Mutating a nanobody against a Penicillium AA1-like protein

The starting design was a 125-residue nanobody, modelled with its CDR3 loop lying along an acidic strand of an AA1-like domain-containing protein from Penicillium. Every structure here was computed, and each effect reflects how a prediction rated the interface, not a measurement.

Target sequence: MKFSLPFCLALVTYITPALADGVAADVNIRYVDGEDEQISIFSDTGCYDTVNPTTSVRSIDVSQVDDRPKCIFYTDPGCKGDDWTIEVPKNSETGTKTQRFSRSFIVASLECFKAE

Starting nanobody: QVQLQESGGGLVQAGGSLRLSCAASGRTSSINSMGWFRQAPGKEREFVAAINWRGGDTKYVDSVKGRFTISRDNSKNTVYLEMNSLKPEDTAVYYCGAGLRWITSGRFDKLYDYWGQGTQVTVSS

The two are predicted to dock like this:
């Protein structure tokens, strides 16, 4: 009974989507004036400018969606200026890392990656 | 990465009702907001309504509050605008928008990263 292995190979060769589909991170930026900015970043989005680059940030949540994320936050647009990194730890029970700031901090842009 | 398709525009008499729909496709898992802008002839584009895609919170421009209702169907990646008690000043091209962000106050005009081609709504007196 010789049959259908080519058909099975065709099923195995069905291309999963060639495009990256993973969300690198969900980010919540909480400003001192009580405003929140919630952003979903894919790993291939690159640099993403915030809408509020002049109000100090009180805290930032970085949350895992697919892969464990590492996000870099910048004081200038275009991922330039001083920076700060927030990484969700490997043993996180919530998949969320919250960073609070005791001094004035401005975020004008960010980018996120898969953490190693 | 996100494509938007509006439908449901048309001609309606003052006091009437109309329902707009907007379906999103592509990389929809990244959407945090969807909603609507409008632009009347000779005027600046105006924010109309938005819905927080995760939490369902809504925002409206004051001139439509109580008359328009934004809603969503997550299973269809679709947002709706139910427009009631329509007035001639509601006449505009209505654009669907989608964005990677949500904010709790302020800058509603900056919510969206993507928008559609628009659908005409005309309200006759």
């Amino acid at each position: 009974m010789k049959f259908s292995l080519p058909f099975c190979l065709a099923l195995v060769t069905y291309i999963t989507p060639a495009l990256a589909d993973g969300v690198a991170a969900d980010v919540n930026i909480r400003y001192v004036d009580g405003e929140d900015e919630q952003i979903s970043i894919f790993s291939d989005t690159g640099c993403y400018d915030t809408v509020n680059p002049t109000t100090s940030v009180r805290s930032i949540d970085v949350s895992q969606v697919d892969d464990r994320p590492k996000c870099i936050f910048y004081t200038d647009p275009g991922c330039k200026g001083d920076d700060w990194t927030i990484e969700v730890p490997k043993n996180s029970e919530t998949g969320t890392k919250t960073q609070r700031f005791s001094r004035s901090f401005i975020v004008a842009s960010l980018e996120c990656f898969k953490a190693e | 990465q996100v494509q938007l398709q509006e439908s449901g525009g048309g001609l309606v008499q003052a006091g009437g009702s109309l329902r707009l729909s907007c379906a999103a496709s592509g990389r929809t898992s990244s959407i945090n907001s969807m909603g609507w802008f409008r632009q009347a002839p000779g005027k600046e584009r105006e924010f109309v309504a938005a819905i927080n895609w995760r939490g369902g919170d809504t925002k409206y421009v004051d001139s439509v509050k109580g008359r328009f209702t934004i809603s969503r169907d997550n299973s269809k990646n679709t947002v709706y605008l139910e427009m009631n008690s329509l007035k001639p000043e509601d006449t505009a091209v209505y654009y669907c928008g989608a964005g990677l962000r949500w904010i709790t106050s302020g800058r509603f005009d900056k919510l969206y990263d993507y928008w559609g081609q628009g659908t005409q709504v005309t309200v006759s007196s």

Residues are numbered sequentially along each chain, without an antibody numbering scheme. In CDR3, the backbones of L100, W102 and T104 hydrogen-bonded to those of target S40, Q38 and D36, much as neighboring strands pair in a sheet. The nanobody's R101, I103 and D113 reached a nearby patch around target Y48 and V51. In CDR1, R27 formed a salt bridge with target D44, and in CDR2, R54 formed one with target D26. Each mutant was compared with the working design, meaning the best one up to that point.

The first mutant, T104->H, ranked lower than the start. T104 had hydrogen-bonded to the backbone of target D36, and with histidine there the complex could not be placed reliably. A bulky ring may be hard to fit where the two backbones run so close.

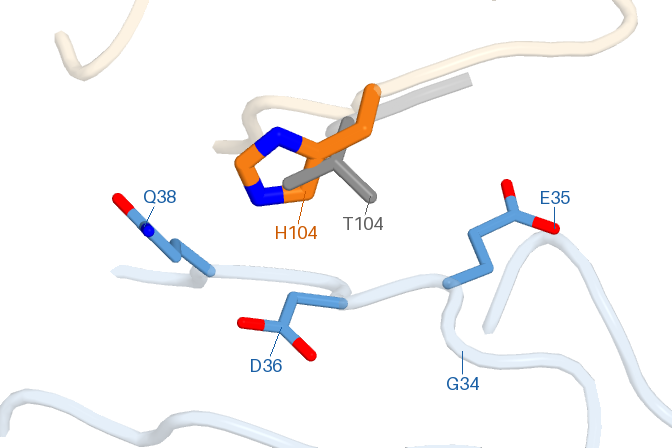
T104->H, overlaid on the earlier pose near target E35 and D36, with the old side chain in gray, the new one in orange and target residues in blue. The close-ups each come from a single predicted structure, whose polar contacts are dashed; a bond that most other predictions lack is treated as absent in the text.

N32->L + L100->P was disfavored by the calculation. In CDR1, N32 had hydrogen-bonded to target S40 and the Q38 backbone, while L100 had paired with S40 and rested against Y48. No dependable pose emerged. Proline lacks a backbone NH and suits strand pairing poorly, so it is a plausible culprit, although the two mutations were not separated.

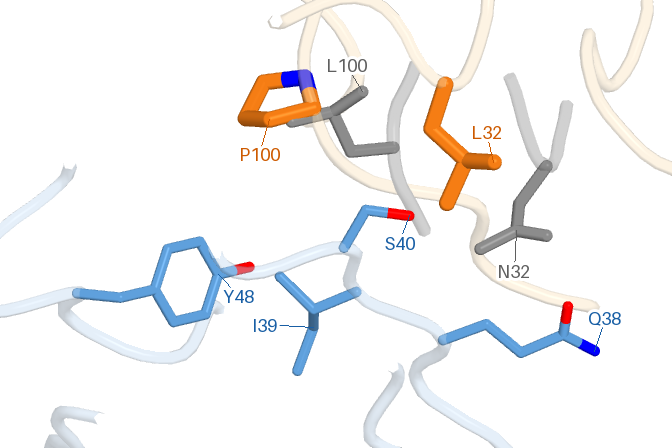
N32->L + L100->P beside target Q38, I39, S40 and Y48.

R27->M was predicted to diminish binding. Besides its salt bridge to target D44, the arginine had leaned on F42 and hydrogen-bonded to the A20 backbone. Methionine is long and flexible too, but it has no charge or hydrogen-bond donor in its side chain, which may be why the pose became uncertain.

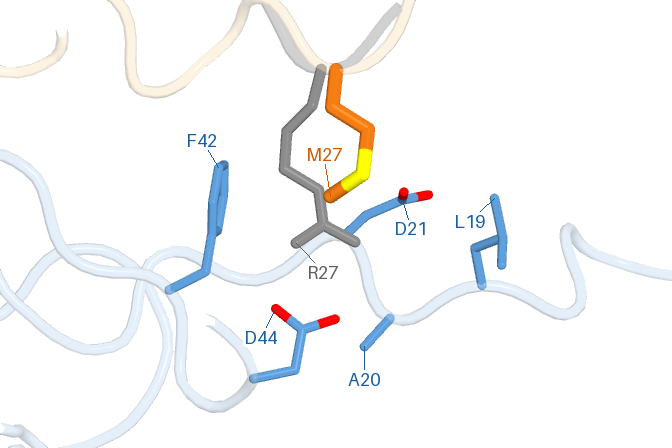
R27->M, overlaid on the earlier pose near target A20, F42 and D44.

In CDR2, N52->V ranked lower. The nanobody's N52 had no consistent contact with the target, and the mutant had no trustworthy pose, so the contacts do not explain this result.

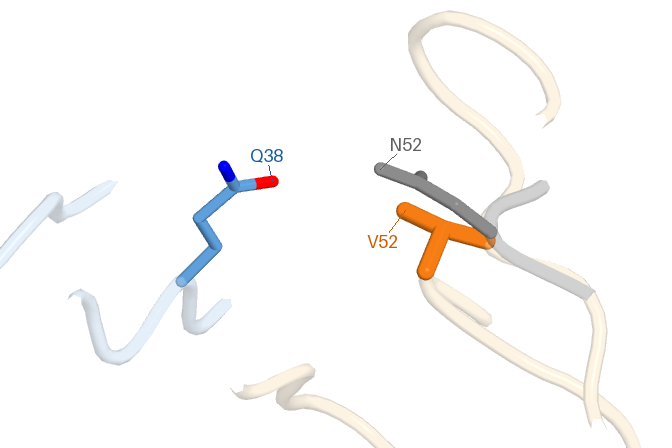
The nanobody's N52->V, overlaid on the earlier pose near target Q38.

The calculation disfavored R27->F. An aromatic ring could in principle stack against target F42, but the model found no convincing arrangement. Like methionine, phenylalanine has no way to replace the arginine's polar contacts with target D44 and A20.

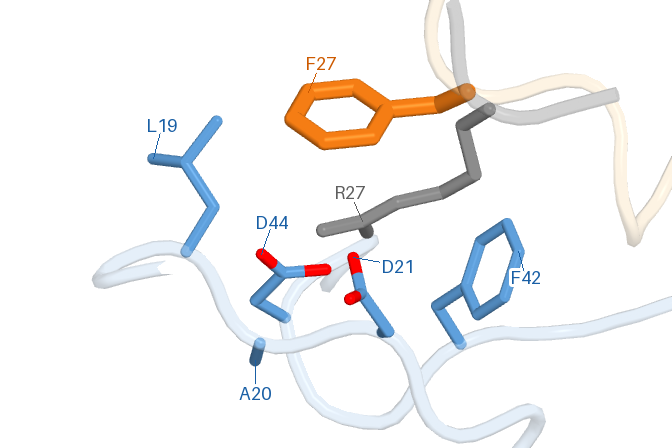
R27->F, overlaid on the earlier pose beside target A20, F42 and D44.

R27->K + R101->Q also ranked lower, with its placement unresolved. R101 had formed a salt bridge with target E37, hydrogen-bonded to Y48 and the D49 backbone, and lain against Y48 and V51. Glutamine removes that charge, while lysine at 27 keeps its charge but has less reach than arginine. Either change could have mattered.

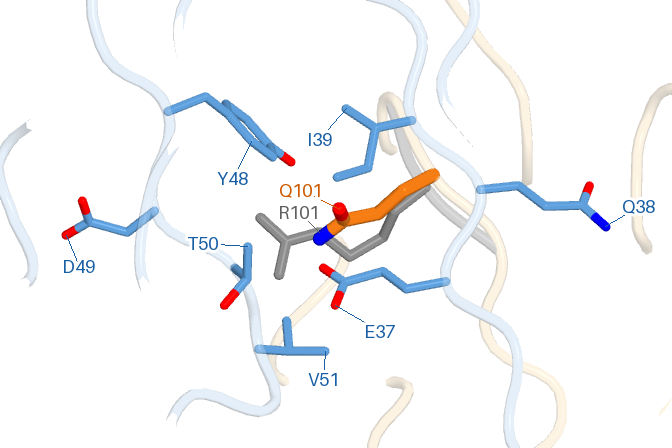
R101->Q, overlaid on the earlier pose among target E37, Y48, D49 and V51.

With W102->F, binding was predicted to diminish. W102 had engaged target Q38 through its backbone, a bond phenylalanine could equally make, yet the mutant did not dock with any certainty. The indole may help shape CDR3, though the contacts give no direct explanation.

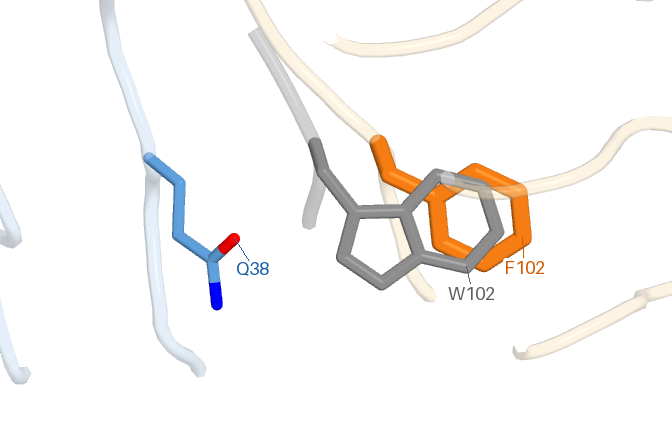
W102->F, overlaid on the earlier pose next to target Q38.

R54->Y + R101->F was disfavored. R54 had paired with target D26 and hydrogen-bonded to S40, and R101 had paired with E37. No reliable complex was predicted with the aromatic replacements. Giving up positive charge against such an acidic surface is a likely cost, but it cannot be assigned to one position.

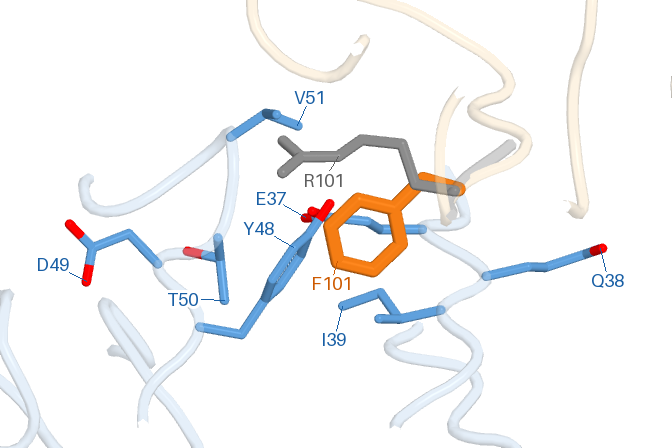
R101->F, overlaid on the earlier pose among target E37, Y48 and V51.

R27->L + L100->F + S105->N + D113->L ranked lower. This removed the charge facing target D44, enlarged the residue beside S40, altered a serine that only grazed E35, and took away the carboxylate that hydrogen-bonded to Y48. With the pose in doubt and so much changed, no single cause stood out.

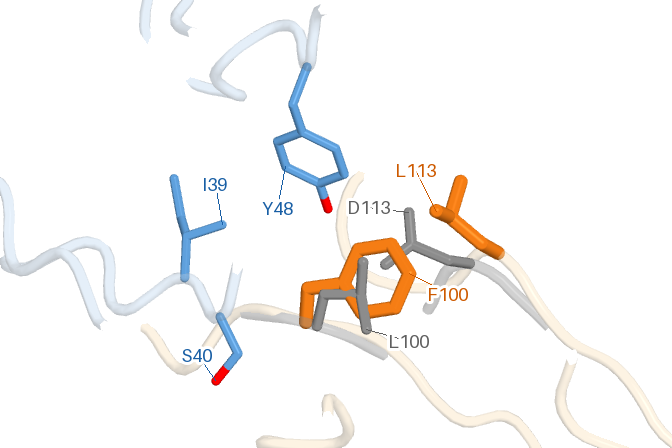
L100->F + D113->L, overlaid on the earlier pose near target I39, S40 and Y48.

W102->S was predicted to diminish binding, and it left the docking uncertain. Serine, like phenylalanine, retains the backbone atoms that met target Q38. That both substitutions ranked lower suggests a structural job for the tryptophan side chain itself.

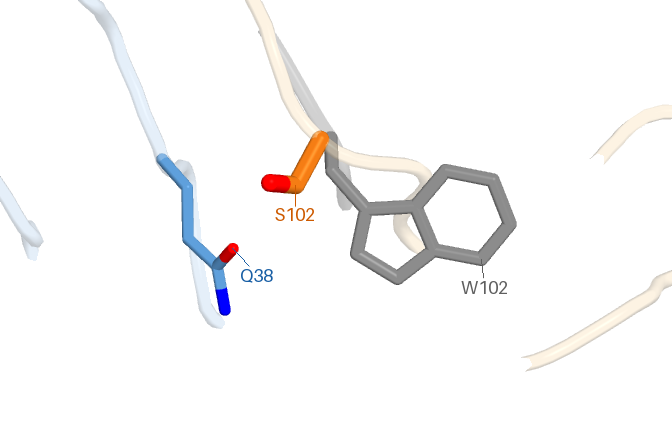
W102->S, overlaid on the earlier pose beside target Q38.

The calculation disfavored R27->S + R101->Q + W102->Y + T104->P, and it offered no firm pose. The mutant lacked the arginines that had paired with target D44 and E37, as well as the tryptophan opposite Q38. It also put proline where the backbone had bonded to D36. Any of these could have contributed.

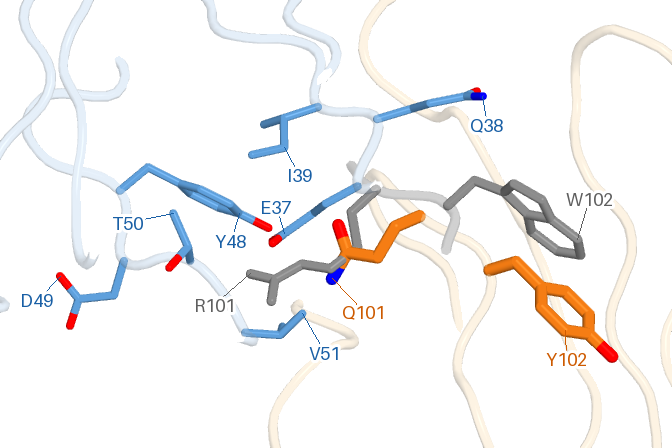
R101->Q + W102->Y, overlaid on the earlier pose near target E37, Q38, Y48 and V51.

S29->G + S30->R, both in CDR1, was predicted to boost binding and became the working design. S30 had simply rested on target F42, whereas R30 kept that contact and added a salt bridge to D44. Position 29 stayed peripheral, trading a light touch on target D21 and V23 for one on F42. Elsewhere, R27 came off F42, R54 lost its salt bridge to D26, and L100 lost its backbone bond to S40. The new charge pair may have outweighed those losses, though the glycine could also have helped by loosening the loop.

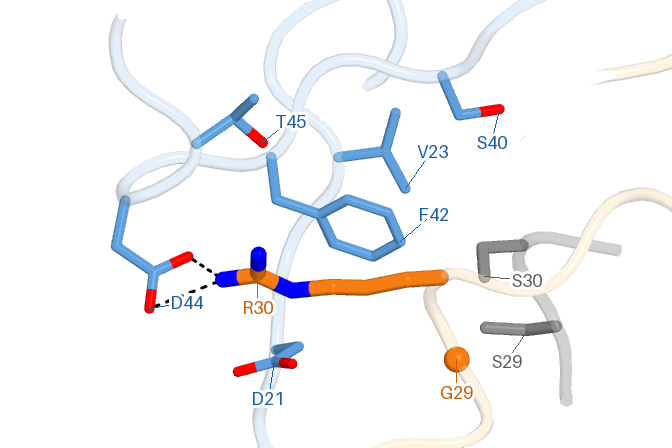
S29->G + S30->R near target D21, V23, F42 and D44.

On that background, T104->N ranked higher and was carried forward. Asparagine preserved threonine's hydrogen bonds and packing with target D36 and extended the packing to E35. The nanobody's R107 also settled against target E35 and N52. Set beside the earlier histidine, this suggests that the position suits a compact polar side chain that leaves the backbone pairing undisturbed.

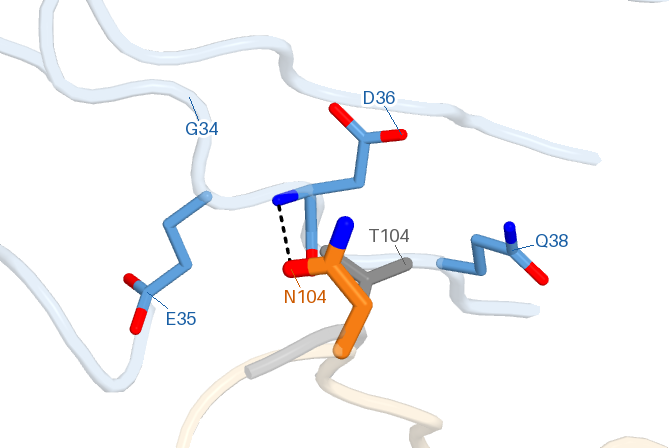
T104->N beside target G34, E35, D36 and Q38.

G29->S + N32->L + L100->H + S105->L was favored by the calculation and became the new working design. Restoring serine at 29 gave up a backbone hydrogen bond that the glycine had by then formed with target D21. L32 exchanged a hydrogen bond to target S40 for packing along Q38, I39 and S40. H100 regained the backbone bond to S40, which L100 had been only brushing, and L105 stayed against target E35 without serine's hydrogen bond.

Around these changes, R30 moved its salt bridge from target D44 to D26 and lay against S40, while R107 gained contact with V51. A closer fit along the strand may explain the gain, but no one mutation can take the credit. L32 was evidently acceptable here, which adds to the suspicion about its earlier partner, P100.

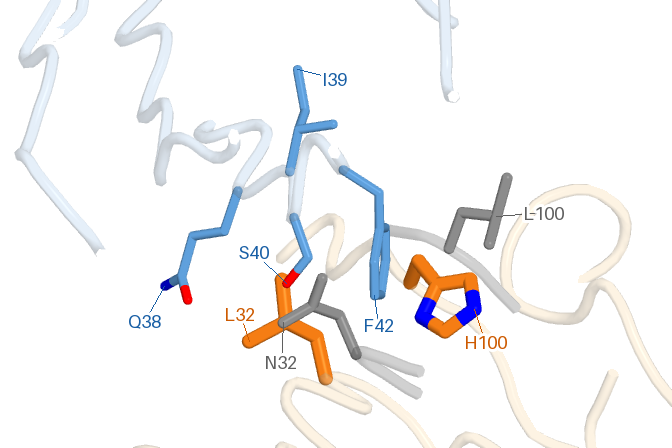
N32->L + L100->H along target Q38, I39, S40 and F42.

R27->E + W102->I + L105->I + R107->S ranked far lower, and the model could no longer place the nanobody reliably. Glutamate put a negative charge where R27 had paired with target D44. Serine could not reproduce R107's salt bridge to target E35 or its reach across V51 and N52. The tryptophan opposite Q38 was gone as well, and the leucine on E35 had changed shape, so the drop may have had several sources.

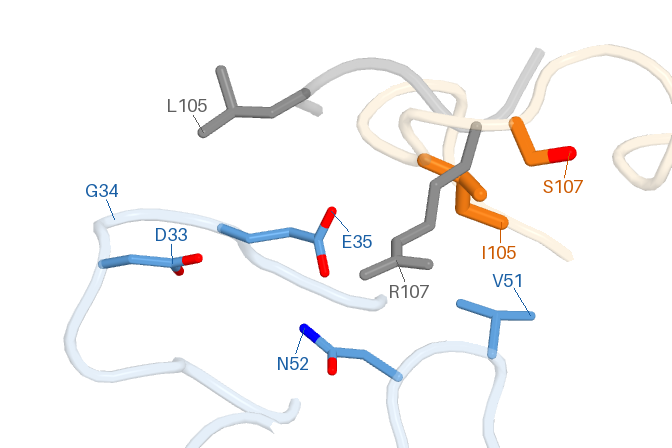
L105->I + R107->S, overlaid on the earlier pose near target E35, V51 and N52.

L105->F alone was predicted to diminish binding sharply. Leucine had lain against target E35, and phenylalanine touched both E35 and G34. However, N104 lost a hydrogen bond it had been making to the G34 backbone, and R107 came away from V51. The larger ring seems to have gained its extra contact by displacing its neighbors.

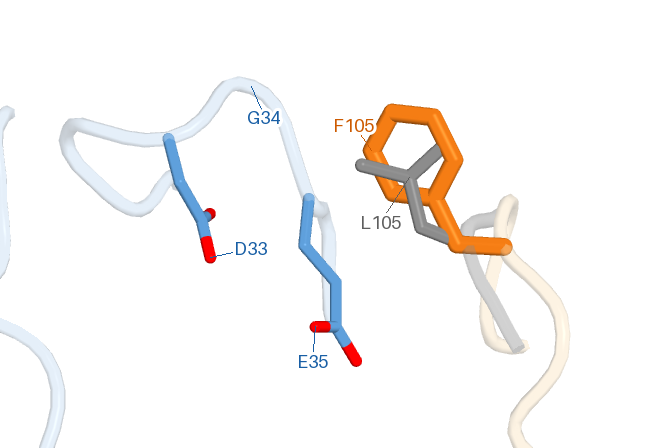
L105->F beside target D33, G34 and E35.

R27->K + N52->F + L105->Q + R107->L was strongly disfavored. K27 made no lasting contact where arginine had paired with target D44, and F52 only skimmed Q38, as the asparagine had. Q105 sat loosely near target D33, G34 and E35. L107 still touched target V51 and N52 but lost E35 and the salt bridge. Meanwhile, R30 swung back to D44, leaving D26 and S40, and L32 slipped off Q38. The interface appeared to loosen at both ends, though the individual effects cannot be separated.

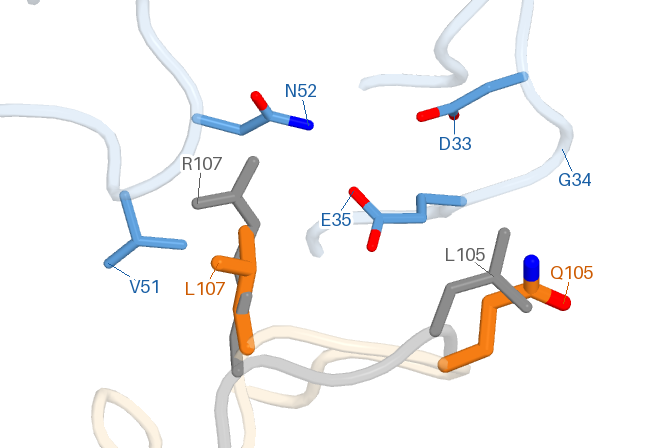
L105->Q + R107->L near target D33, G34, E35, V51 and N52.

The best design overall therefore carried S30->R + N32->L + L100->H + T104->N + S105->L, with position 29 back at serine. It ranked far higher than the start, and its interface was predicted with confidence.

Final nanobody: QVQLQESGGGLVQAGGSLRLSCAASGRTSRILSMGWFRQAPGKEREFVAAINWRGGDTKYVDSVKGRFTISRDNSKNTVYLEMNSLKPEDTAVYYCGAGHRWINLGRFDKLYDYWGQGTQVTVSS

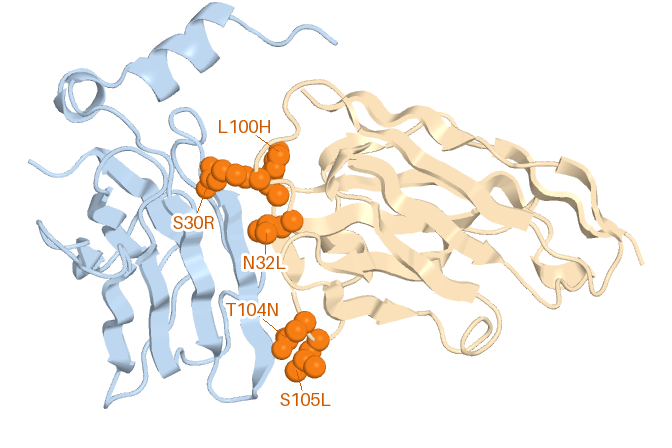
The final complex, with the target in pale blue, the nanobody in pale orange and side chains that differ from the start as orange spheres.

For this target, the predictions favor a CDR3 that pairs its backbone with the exposed strand, placing H100, W102 and N104 opposite target S40, Q38 and D36. They favor tryptophan at 102 and a compact polar residue at 104. Around the strand, they favor arginines facing the acidic residues, with R27 on target D44, R30 and R54 on D26, and R107 on E35. R101 holds the patch at target Y48 and V51, and medium-sized aliphatic residues fill in, with L32 along Q38 to S40, I103 against E35 and V51, and L105 on E35. The evidence is most direct at 27, 102, 104 and 105, which were mutated singly.

The predictions argue against replacing R27 or W102, putting histidine at 104 or phenylalanine at 105, and swapping the nanobody's N52 for valine despite its slight contact. On evidence from combined mutations only, they also discourage proline in the paired stretch of CDR3 and the removal of the other interface arginines.